# Reading a nanobody's predicted grip on a bacterial peroxiredoxin

The target is a bacterial peroxiredoxin, possibly one domain of it: MANKLFMMLQNTTPSNPHALGAPFFQAAAAATMDYEVEVVLTADAGLLMKKGVAENLRVKEGSPKSVYDFIKDAYDAGVVFKVCTPALELNNFTKDDLIEECSGVVGGAYVVEMVMDDDVKTLSY

The binder is a nanobody, numbered here straight along its chain rather than by an antibody scheme, and it starts as: EVQLVESGGGLVQPGGSLRLSCTASGMISEYYVMGWYRQAPGNQRELAATITSRGRTRYADSVKGRFTISRDKNTVYLQMNSLKPEDTAVYYCHLLEVLSSGDMDSYWGQGTQVTVSS

The two are predicted to dock like this:
């Protein structure tokens, strides 16, 4: 029986604000249901883990909550966030630029290991 | 709107114990996480312990083995044993609700002081 949810965010990017709510809500919901939840952000989605980015984004103009608030809420629910190495390289930032809620940097082999693990369910955005 | 009522803080000698409680008023959703964050002077607020609506616990490394979080209905308890001066902080109860509407609501208590000193 799968006990872990692995989410890969690739198209959940600052250029498409309306897409920035559901992945974090679903991650938080799964965590409150006692699943282990890990979110890996790659490509331009990785910018959401860079200091100064998510706090200035909103899913909808005028919303009282920023995208960073959604990330923080998911983190407080127990969600683990990591970024892929290509996200840093493509977007010209380093691990020192990551928000506190991001626990580290992983490579593409890590993603394959998680996807191929029979005890892990996967979801991609 | 939910309100959180905290109690149980105080002054204690190193090696002593305290038990914090936090009760959420009103109806809370089926899915939530509730627990305690702490803030020492000059530091950022940090997670101490949380428990989900289904019972999964999460602890900061600095308190593992010494603190135990538990819940009974709308009340969470933090049993703090083997207290150290480094545990001195204001402890804030936190509730995060996951709503069927697709929204998440976060609530904070007023904070309770825990002081560990000889």
């Amino acid at each position: 029986m799968a006990n872990k949810l692995f989410m890969m965010l690739q198209n959940t990017t600052p250029s498409n604000p309306h897409a920035l709510g559901a992945p974090f809500f679903q991650a938080a919901a799964a965590a409150t249901m006692d699943y282990e939840v890990e979110v890996v952000l790659t490509a331009d989605a990785g910018l959401l883990m860079k200091k100064g980015v998510a706090e200035n984004l909103r899913v909808k103009e005028g919303s009282p909550k920023s995208v960073y608030d959604f990330i923080k809420d998911a983190y407080d629910a127990g969600v683990v966030f990591k970024v892929c190495t290509p996200a840093l390289e493509l977007n010209n930032f380093t691990k020192d630029d990551l928000i506190e809620e991001c626990s580290g940097v992983v490579g593409g082999a890590y993603v394959v290991e998680m996807v191929m693990d029979d005890d892990v369910k996967t979801l991609s955005y | 709107e939910v309100q959180l009522v905290e109690s149980g803080g105080g002054l204690v000698q190193p090696g002593g114990s305290l038990r914090l409680s936090c009760t959420a008023s009103g109806m809370i959703s089926e899915y939530y996480v509730m627990g305690w964050y702490r803030q020492a002077p000059g530091n950022q607020r940090e997670l101490a312990a949380t428990i989900t609506s289904r019972g999964r616990t999460r602890y900061a490394d600095s308190v593992k083995g010494r603190f135990t979080i538990s819940r009974d209905k709308n009340t969470v308890y933090l049993q703090m044993n083997s207290l150290k001066p480094e545990d001195t902080a204001v402890y804030y109860c936190h509730l995060l609700e996951v709503l069927s509407s697709g929204d998440m609501d976060s609530y904070w208590g007023q904070g309770t002081q825990v002081t560990v000193s000889s």

Every structure and every binding outcome below was computed by a model, not measured in a laboratory.

## 1. Tyr32, Leu96 and Asp103

The first variant carries three mutations: histidine in place of Tyr32 in CDR1, and valine in place of Leu96 and serine in place of Asp103, both in CDR3. In the starting design, Tyr32 makes only slight contact with the target's Thr32, Leu96 packs against the target's Asp73 and Ala77, and Asp103 grazes its Phe25.

With all three changes, the nanobody is predicted to bind the target more tightly than the starting design, so this variant becomes the current lead. His32 and Ser103 touch the target as lightly as their predecessors did. Val96 keeps both of its neighbors and adds Asp76, while the binder's Ser106 gains a hydrogen bond to Asp73. Valine is smaller than leucine but still hydrophobic, which may suit the spot beside Ala77, though nothing here separates the three mutations.

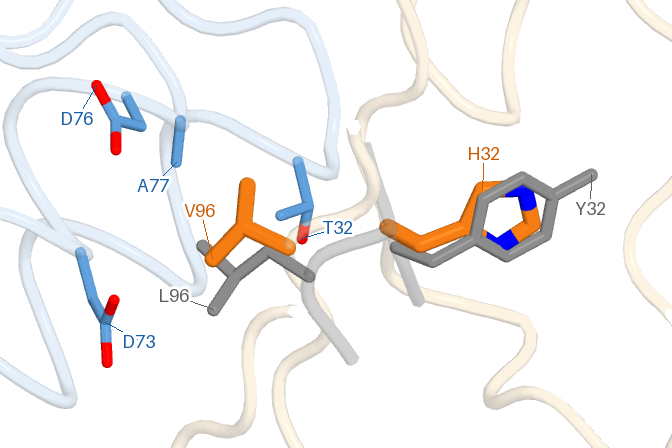
Valine in place of Leu96 and histidine in place of Tyr32, with old side chains in gray, new ones in orange and the target's Thr32, Asp73, Asp76 and Ala77 in blue. The close-ups each come from a single predicted structure, whose polar contacts are dashed; the description keeps to bonds found in a majority of the models.

## 2. Arg54

This variant has a single mutation in CDR2: isoleucine in place of Arg54. In the current lead, the arginine side chain hydrogen-bonds to the backbone of the target's Met33 and packs against Met33 and Asp34.

Isoleucine in place of Arg54: by prediction, a far worse binder. The model can't place the new side chain with confidence, so there are no new contacts to read. The likely reason is charge and polarity. Isoleucine has no positive charge to set beside Asp34 and no polar group to replace the lost hydrogen bond.

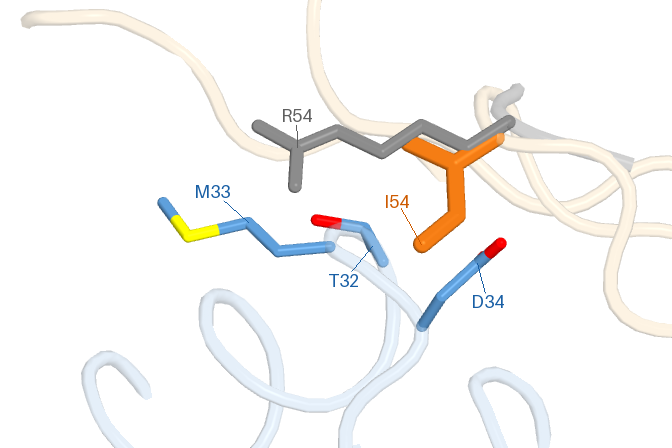
Isoleucine in place of Arg54, laid onto the earlier design's pose, with the target's Thr32, Met33 and Asp34.

## 3. Val33, Arg54 and Arg56

Here isoleucine replaces both Val33 in CDR1 and Arg54 in CDR2, and lysine replaces Arg56, also in CDR2. In the current lead, Val33 packs against the target's Thr32 and Ala77. Arg54 has the contacts just described. Arg56 hydrogen-bonds to the backbone of Asp34, packs against that residue and forms a salt bridge with Glu36.

Binding after these three mutations is predicted to be far worse than that of the current lead. None of the new side chains gets a confident position. The loss of Arg54 was enough for a large predicted drop by itself, so it may account for much of this one. What the changes at 33 and 56 add can't be told.

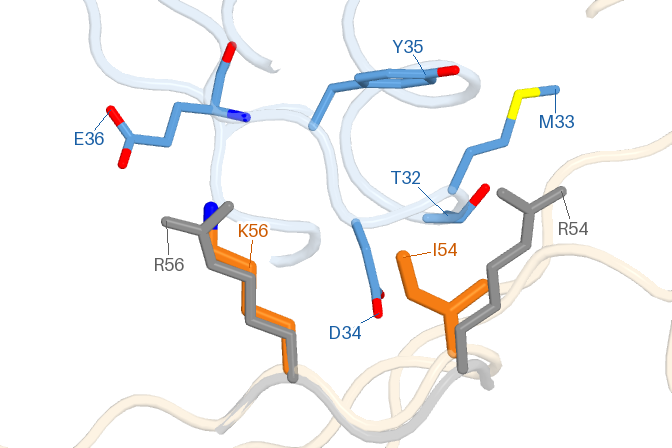
Lysine in place of Arg56 and isoleucine in place of Arg54, laid onto the earlier design's pose, with the target's Thr32, Met33, Asp34, Tyr35 and Glu36.

## 4. Tyr31, His32 and Val98

In CDR1, asparagine replaces Tyr31 and tyrosine returns in place of His32. In CDR3, isoleucine replaces Val98. In the current lead, Tyr31 packs against the target's Met33, His32 only brushes Thr32, and Val98 packs against Phe25, Ala28 and Ala29.

In this variant, recognition of the target is predicted to be poorer than in the current lead. Ile98 holds all of its old neighbors and reaches Thr32 as well, while Tyr32 still touches the target only lightly. Asn31 is reduced to slight contact with Thr32 and Met33. Asparagine is smaller than tyrosine and has no aromatic ring, which may explain the weaker packing on Met33, but the three mutations were made together.

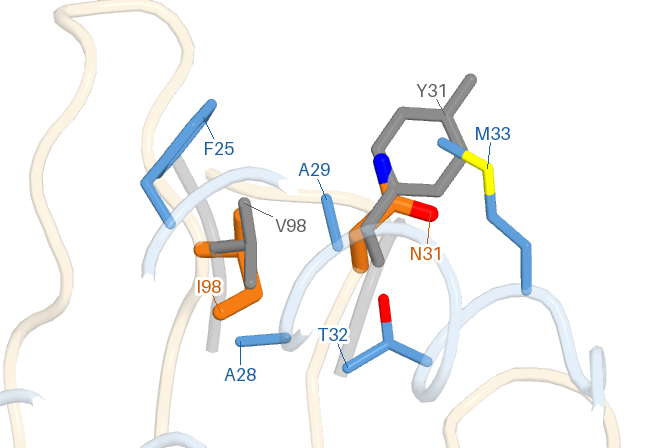
Isoleucine in place of Val98 and asparagine in place of Tyr31, with the target's Phe25, Ala28, Ala29, Thr32 and Met33.

## 5. His32, Ser53 and Gly102

One mutation falls in each loop: aspartate in place of His32 in CDR1, asparagine in place of Ser53 in CDR2, and leucine in place of Gly102 in CDR3. All three old residues sit at the margin of the interface. His32 and Ser53 lightly touch the target's Thr32, and Gly102 lightly touches Phe25.

Relative to the current lead, this variant is predicted to have reduced binding. The model gives no confident position for any of the three new residues, so the contacts don't explain the loss, and it can't be assigned to one mutation.

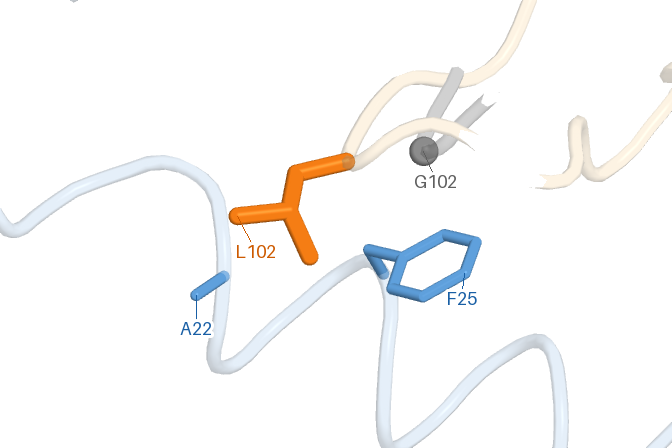
Leucine in place of Gly102, with the target's Ala22 and Phe25.

## 6. Ser53, Arg58 and Ser106

This variant puts leucine in place of Ser53 and alanine in place of Arg58, both in CDR2, and glycine in place of Ser106 in CDR3. In the current lead, Ser53 grazes the target's Thr32, Arg58 packs against Gly78, and Ser106 hydrogen-bonds to Asp73.

Against the current lead, these mutations are predicted to leave a far poorer binder. None of the replacements is confidently placed. Two of them cut side chains down: alanine is much smaller than arginine and uncharged, and glycine has no side chain at all. Lost packing and polarity may therefore contribute, but the share of each mutation is unknown.

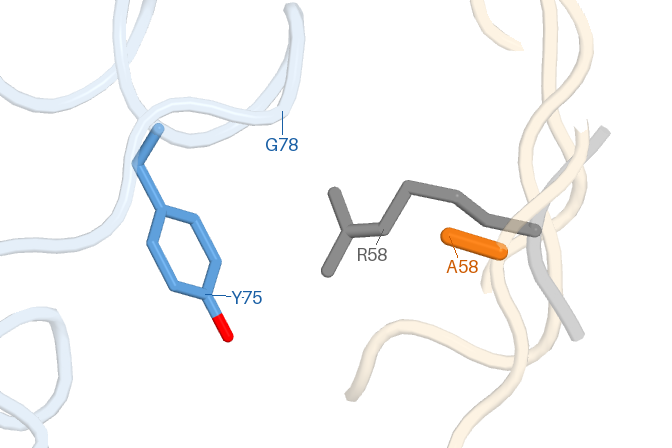
Alanine in place of Arg58, with the target's Tyr75 and Gly78.

## 7. Gly102

A single mutation in CDR3 puts aspartate in place of Gly102. The glycine makes only slight contact with the target's Phe25.

The nanobody with Asp102 is predicted to bind the target more tightly than the current lead, and it takes over as the lead. Asp102 itself still only skims Phe25. Elsewhere, the binder's Thr52 now packs against the target's Thr32, while Val96 loses its packing on Asp76 and Ala77, and Met104 loses Ala28. That is more lost than gained, so the contacts don't explain the predicted improvement.

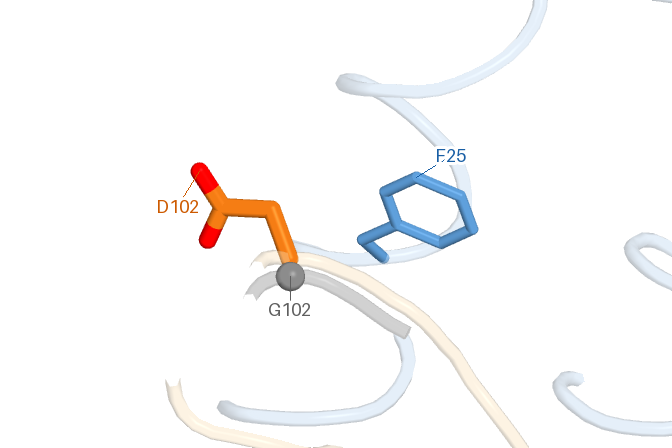
Aspartate in place of Gly102, with the target's Phe25.

## 8. Val98 and Met104

Two hydrophobic CDR3 residues change: leucine replaces Val98 and isoleucine replaces Met104. In the current lead, Val98 packs against the target's Ala28 and Ala29. Met104 packs against Phe24, Phe25, Phe70 and Asp73, and its backbone hydrogen-bonds to Lys65.

Leucine at 98 with isoleucine at 104: a better binder, by prediction, and the new current lead. Leu98 packs against Phe25 and Ala29. Ile104 keeps Phe25, Asp73 and the backbone hydrogen bond, and picks up Ala28, but gives up Phe24 and Phe70. In CDR1, the backbone of His32 now hydrogen-bonds to that of the target's Thr32, and in CDR2 Arg56 forms a salt bridge with Asp34. Both new side chains are hydrophobic, which plausibly suits a surface of phenylalanine and alanines. Which of the two matters more is unresolved.

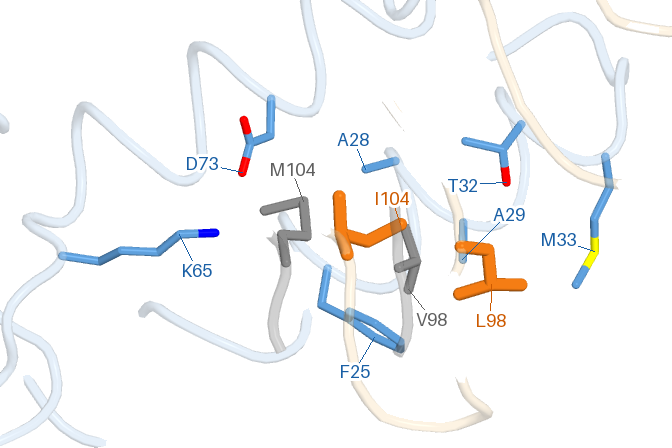
Isoleucine in place of Met104 and leucine in place of Val98, with the target's Phe25, Ala28, Ala29, Thr32, Met33, Lys65 and Asp73.

## 9. Tyr31, His32 and Ser100

Asparagine replaces both Tyr31 and His32 in CDR1, and proline replaces Ser100 in CDR3. In the current lead, Tyr31 packs against the target's Thr32 and Met33, His32 contributes its backbone hydrogen bond to Thr32, and Ser100 grazes Phe25.

Binding after these mutations is predicted to be far worse than that of the current lead. Yet Asn31 still packs against Thr32 and Met33, and Asn32 keeps the backbone hydrogen bond. Only Pro100 loses its light touch on the target. The contacts alone don't account for so large a drop.

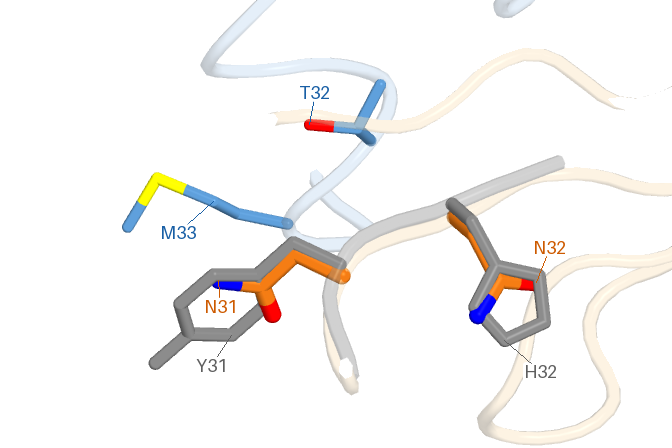
Asparagine in place of both Tyr31 and His32, with the target's Thr32 and Met33.

## 10. Tyr31 and Ser100

This variant keeps His32 and makes just two mutations: asparagine in place of Tyr31 and proline in place of Ser100. The old contacts are the same as before, with Tyr31 on the target's Thr32 and Met33, and Ser100 lightly on Phe25.

Recognition of the target is predicted to be much poorer than in the current lead. Neither new residue gets a confident position. The large predicted loss therefore doesn't need a change at position 32, but this variant can't divide the blame between 31 and 100.

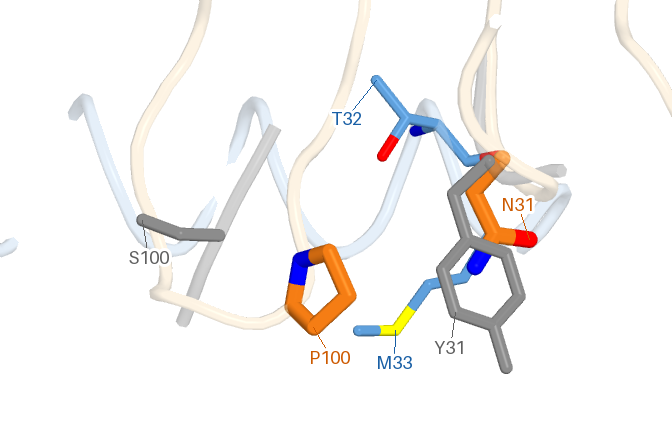
Asparagine in place of Tyr31 and proline in place of Ser100, laid onto the earlier design's pose, with the target's Thr32 and Met33.

## 11. Tyr31

Now asparagine replaces Tyr31 alone, and Ser100 stays. The tyrosine packs against the target's Thr32 and Met33.

What this mutation is predicted to do to binding, relative to the current lead, is reduce it, though less severely than when proline came along at 100. Asn31 still packs against Thr32 and Met33, and the framework residue Gln44 gains contact with the target's Glu100. Losing the larger aromatic ring may weaken the packing even though the neighbors are the same. The comparison also suggests that Pro100 carries a penalty of its own.

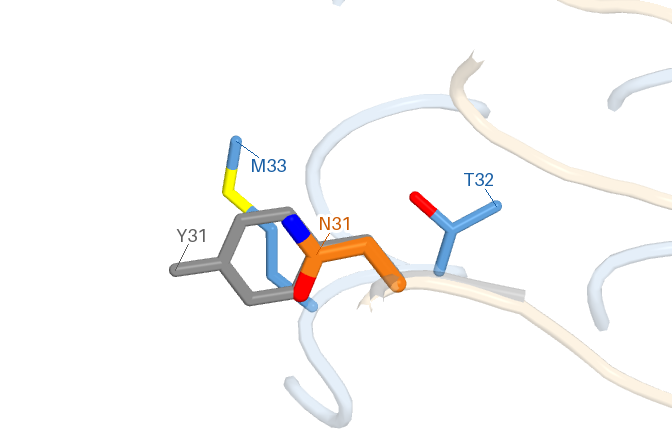
Asparagine in place of Tyr31, with the target's Thr32 and Met33.

## 12. Thr52, Leu98 and Ser101

Serine replaces Thr52 in CDR2, while methionine replaces Leu98 and asparagine replaces Ser101 in CDR3. In the current lead, Thr52 hydrogen-bonds to the target's Asp34 and packs against it, Leu98 packs against Phe25 and Ala29, and Ser101 lightly touches Phe25.

Against the current lead, the three mutations are predicted to leave a poorer binder. Ser52 keeps the hydrogen bond but not the packing, as might be expected of a smaller side chain. Met98 stays on Ala29 but trades Phe25 for Met33, and Asn101 has no lasting contact. The backbone hydrogen bond from His32 is also gone. Any of these could matter.

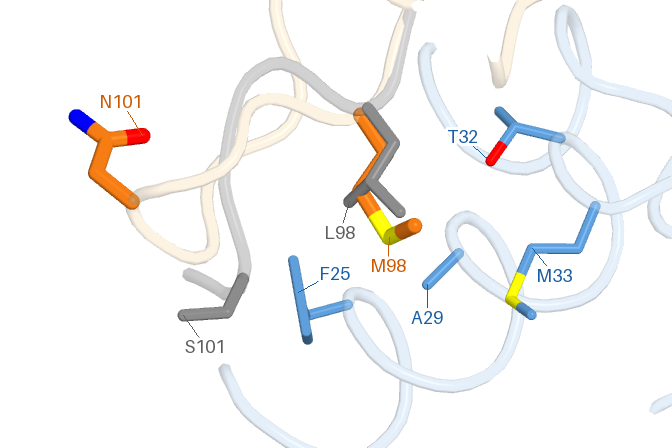
Methionine in place of Leu98 and asparagine in place of Ser101, with the target's Phe25, Ala29, Thr32 and Met33.

## 13. Glu97, Ser103 and Ile104

All three mutations are in CDR3: glutamine in place of Glu97, aspartate in place of Ser103, and phenylalanine in place of Ile104. Glu97 grazes the target's Thr32 and Ser103 grazes Phe25. Ile104 packs against Phe25, Ala28 and Asp73, with its backbone hydrogen-bonded to Lys65.

This nanobody is predicted to bind the target far more loosely than the current lead. Phe104 packs more widely, adding Ala29 and Thr32, but the backbone hydrogen bond to Lys65 disappears. Asp103 forms a salt bridge with Lys65 while sitting close to the target's Asp73, and repulsion between those two negative charges may offset the gain. Gln97 has no steady contact, and the mutations remain unseparated.

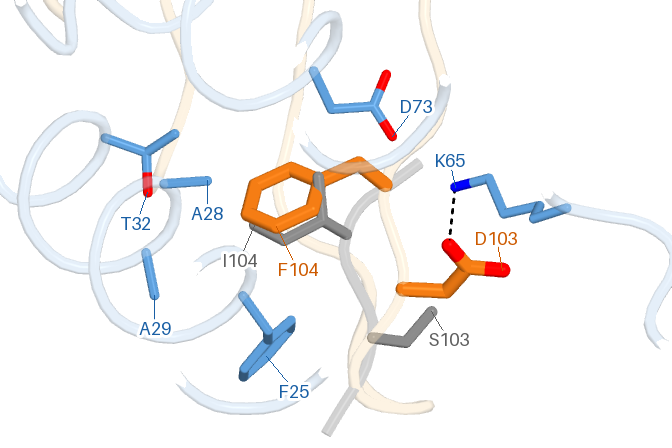
Phenylalanine in place of Ile104 and aspartate in place of Ser103, with the target's Phe25, Ala28, Ala29, Thr32, Lys65 and Asp73.

## 14. Thr50, Arg58 and Asp102

Histidine replaces Thr50 and tyrosine replaces Arg58, both in CDR2, and leucine replaces Asp102 in CDR3. Thr50 has no steady contact with the target. The Arg58 side chain hydrogen-bonds to the backbone of Tyr75 and Asp76 and packs against Gly78. Asp102 skims Phe25.

The three mutations together: a far worse binder, by prediction. No new residue is confidently placed. Arg58 had the most to lose, and tyrosine, though large, lacks arginine's charge and has fewer polar groups for hydrogen bonding. That is a plausible contributor, not an isolated cause.

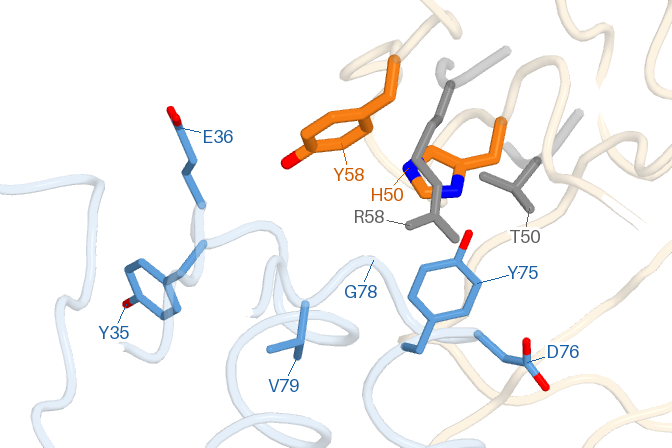
Tyrosine in place of Arg58 and histidine in place of Thr50, with the target's Tyr35, Glu36, Tyr75, Asp76, Gly78 and Val79.

## 15. Tyr31, Leu98 and Ser106

Aspartate replaces Tyr31 in CDR1, while glutamine replaces Leu98 and arginine replaces Ser106 in CDR3. Tyr31 packs against the target's Thr32 and Met33, Leu98 against Phe25 and Ala29, and Ser106 hydrogen-bonds to Asp73.

Binding after these mutations is predicted to be far worse than that of the current lead. The model places none of the new side chains confidently. Glutamine is polar where leucine met a hydrophobic surface, which may be part of the problem, but all three positions lost a residue with real contacts.

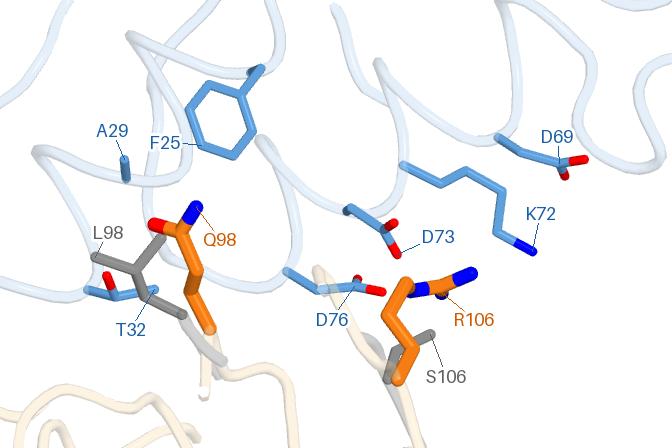
Glutamine in place of Leu98 and arginine in place of Ser106, laid onto the earlier design's pose, with the target's Phe25, Ala29, Thr32, Asp69, Lys72, Asp73 and Asp76.

## The best design

The best design overall is the variant from section 8, which joins leucine at 98 and isoleucine at 104 to the earlier changes at 32, 96, 102 and 103. It is predicted to bind far better than the starting design, and the model is moderately confident in its interface. Its sequence is: EVQLVESGGGLVQPGGSLRLSCTASGMISEYHVMGWYRQAPGNQRELAATITSRGRTRYADSVKGRFTISRDKNTVYLQMNSLKPEDTAVYYCHLVELLSSDSIDSYWGQGTQVTVSS

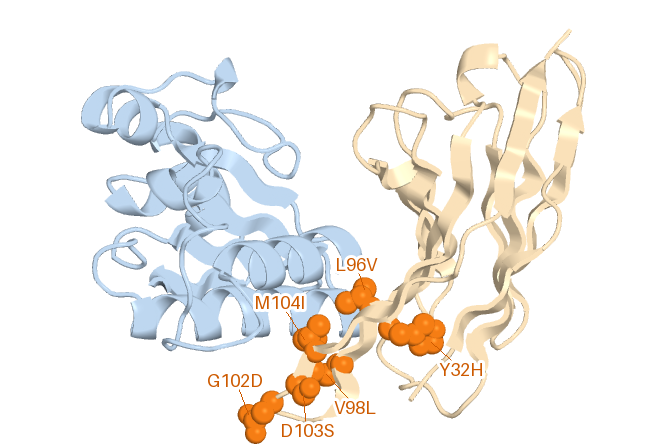
The whole final complex, with the target in pale blue, the binder in pale orange and the side chains that differ from the start as orange spheres.

## What this target wants from a binder

The predictions favor a nanobody that lays hydrophobic CDR3 side chains on the target's Phe25, Ala28 and Ala29, and holds the neighboring acidic and backbone groups with CDR2 arginines.

In CDR1, position 31 favors tyrosine over the target's Thr32 and Met33. Asparagine alone lowers predicted binding, and aspartate appears only in a much weaker group.

In CDR2, Arg54 has the clearest case, since isoleucine alone is predicted to be very costly beside Asp34. Arg58 also looks worth keeping: alanine and tyrosine both came with large predicted losses, though always in company. Arg56 makes charged and polar contacts around Asp34, but lysine there was tried only alongside the loss of Arg54, so its own effect is open.

In CDR3, positions 98 and 104 call for hydrophobic side chains, with leucine and isoleucine the favored pair. Size isn't everything, as phenylalanine at 104 reached more of the target within a much weaker group. Valine at 96 belongs to the best design, and so does Ser106, with its hydrogen bond to Asp73. Aspartate at 102 helps by itself in the predictions, for reasons the contacts don't show.

As for what to avoid, the predictions speak against proline at 100, a polar residue at 98, and the loss of positive charge at 54. They also advise caution about adding negative charge at 103, near the target's Asp73.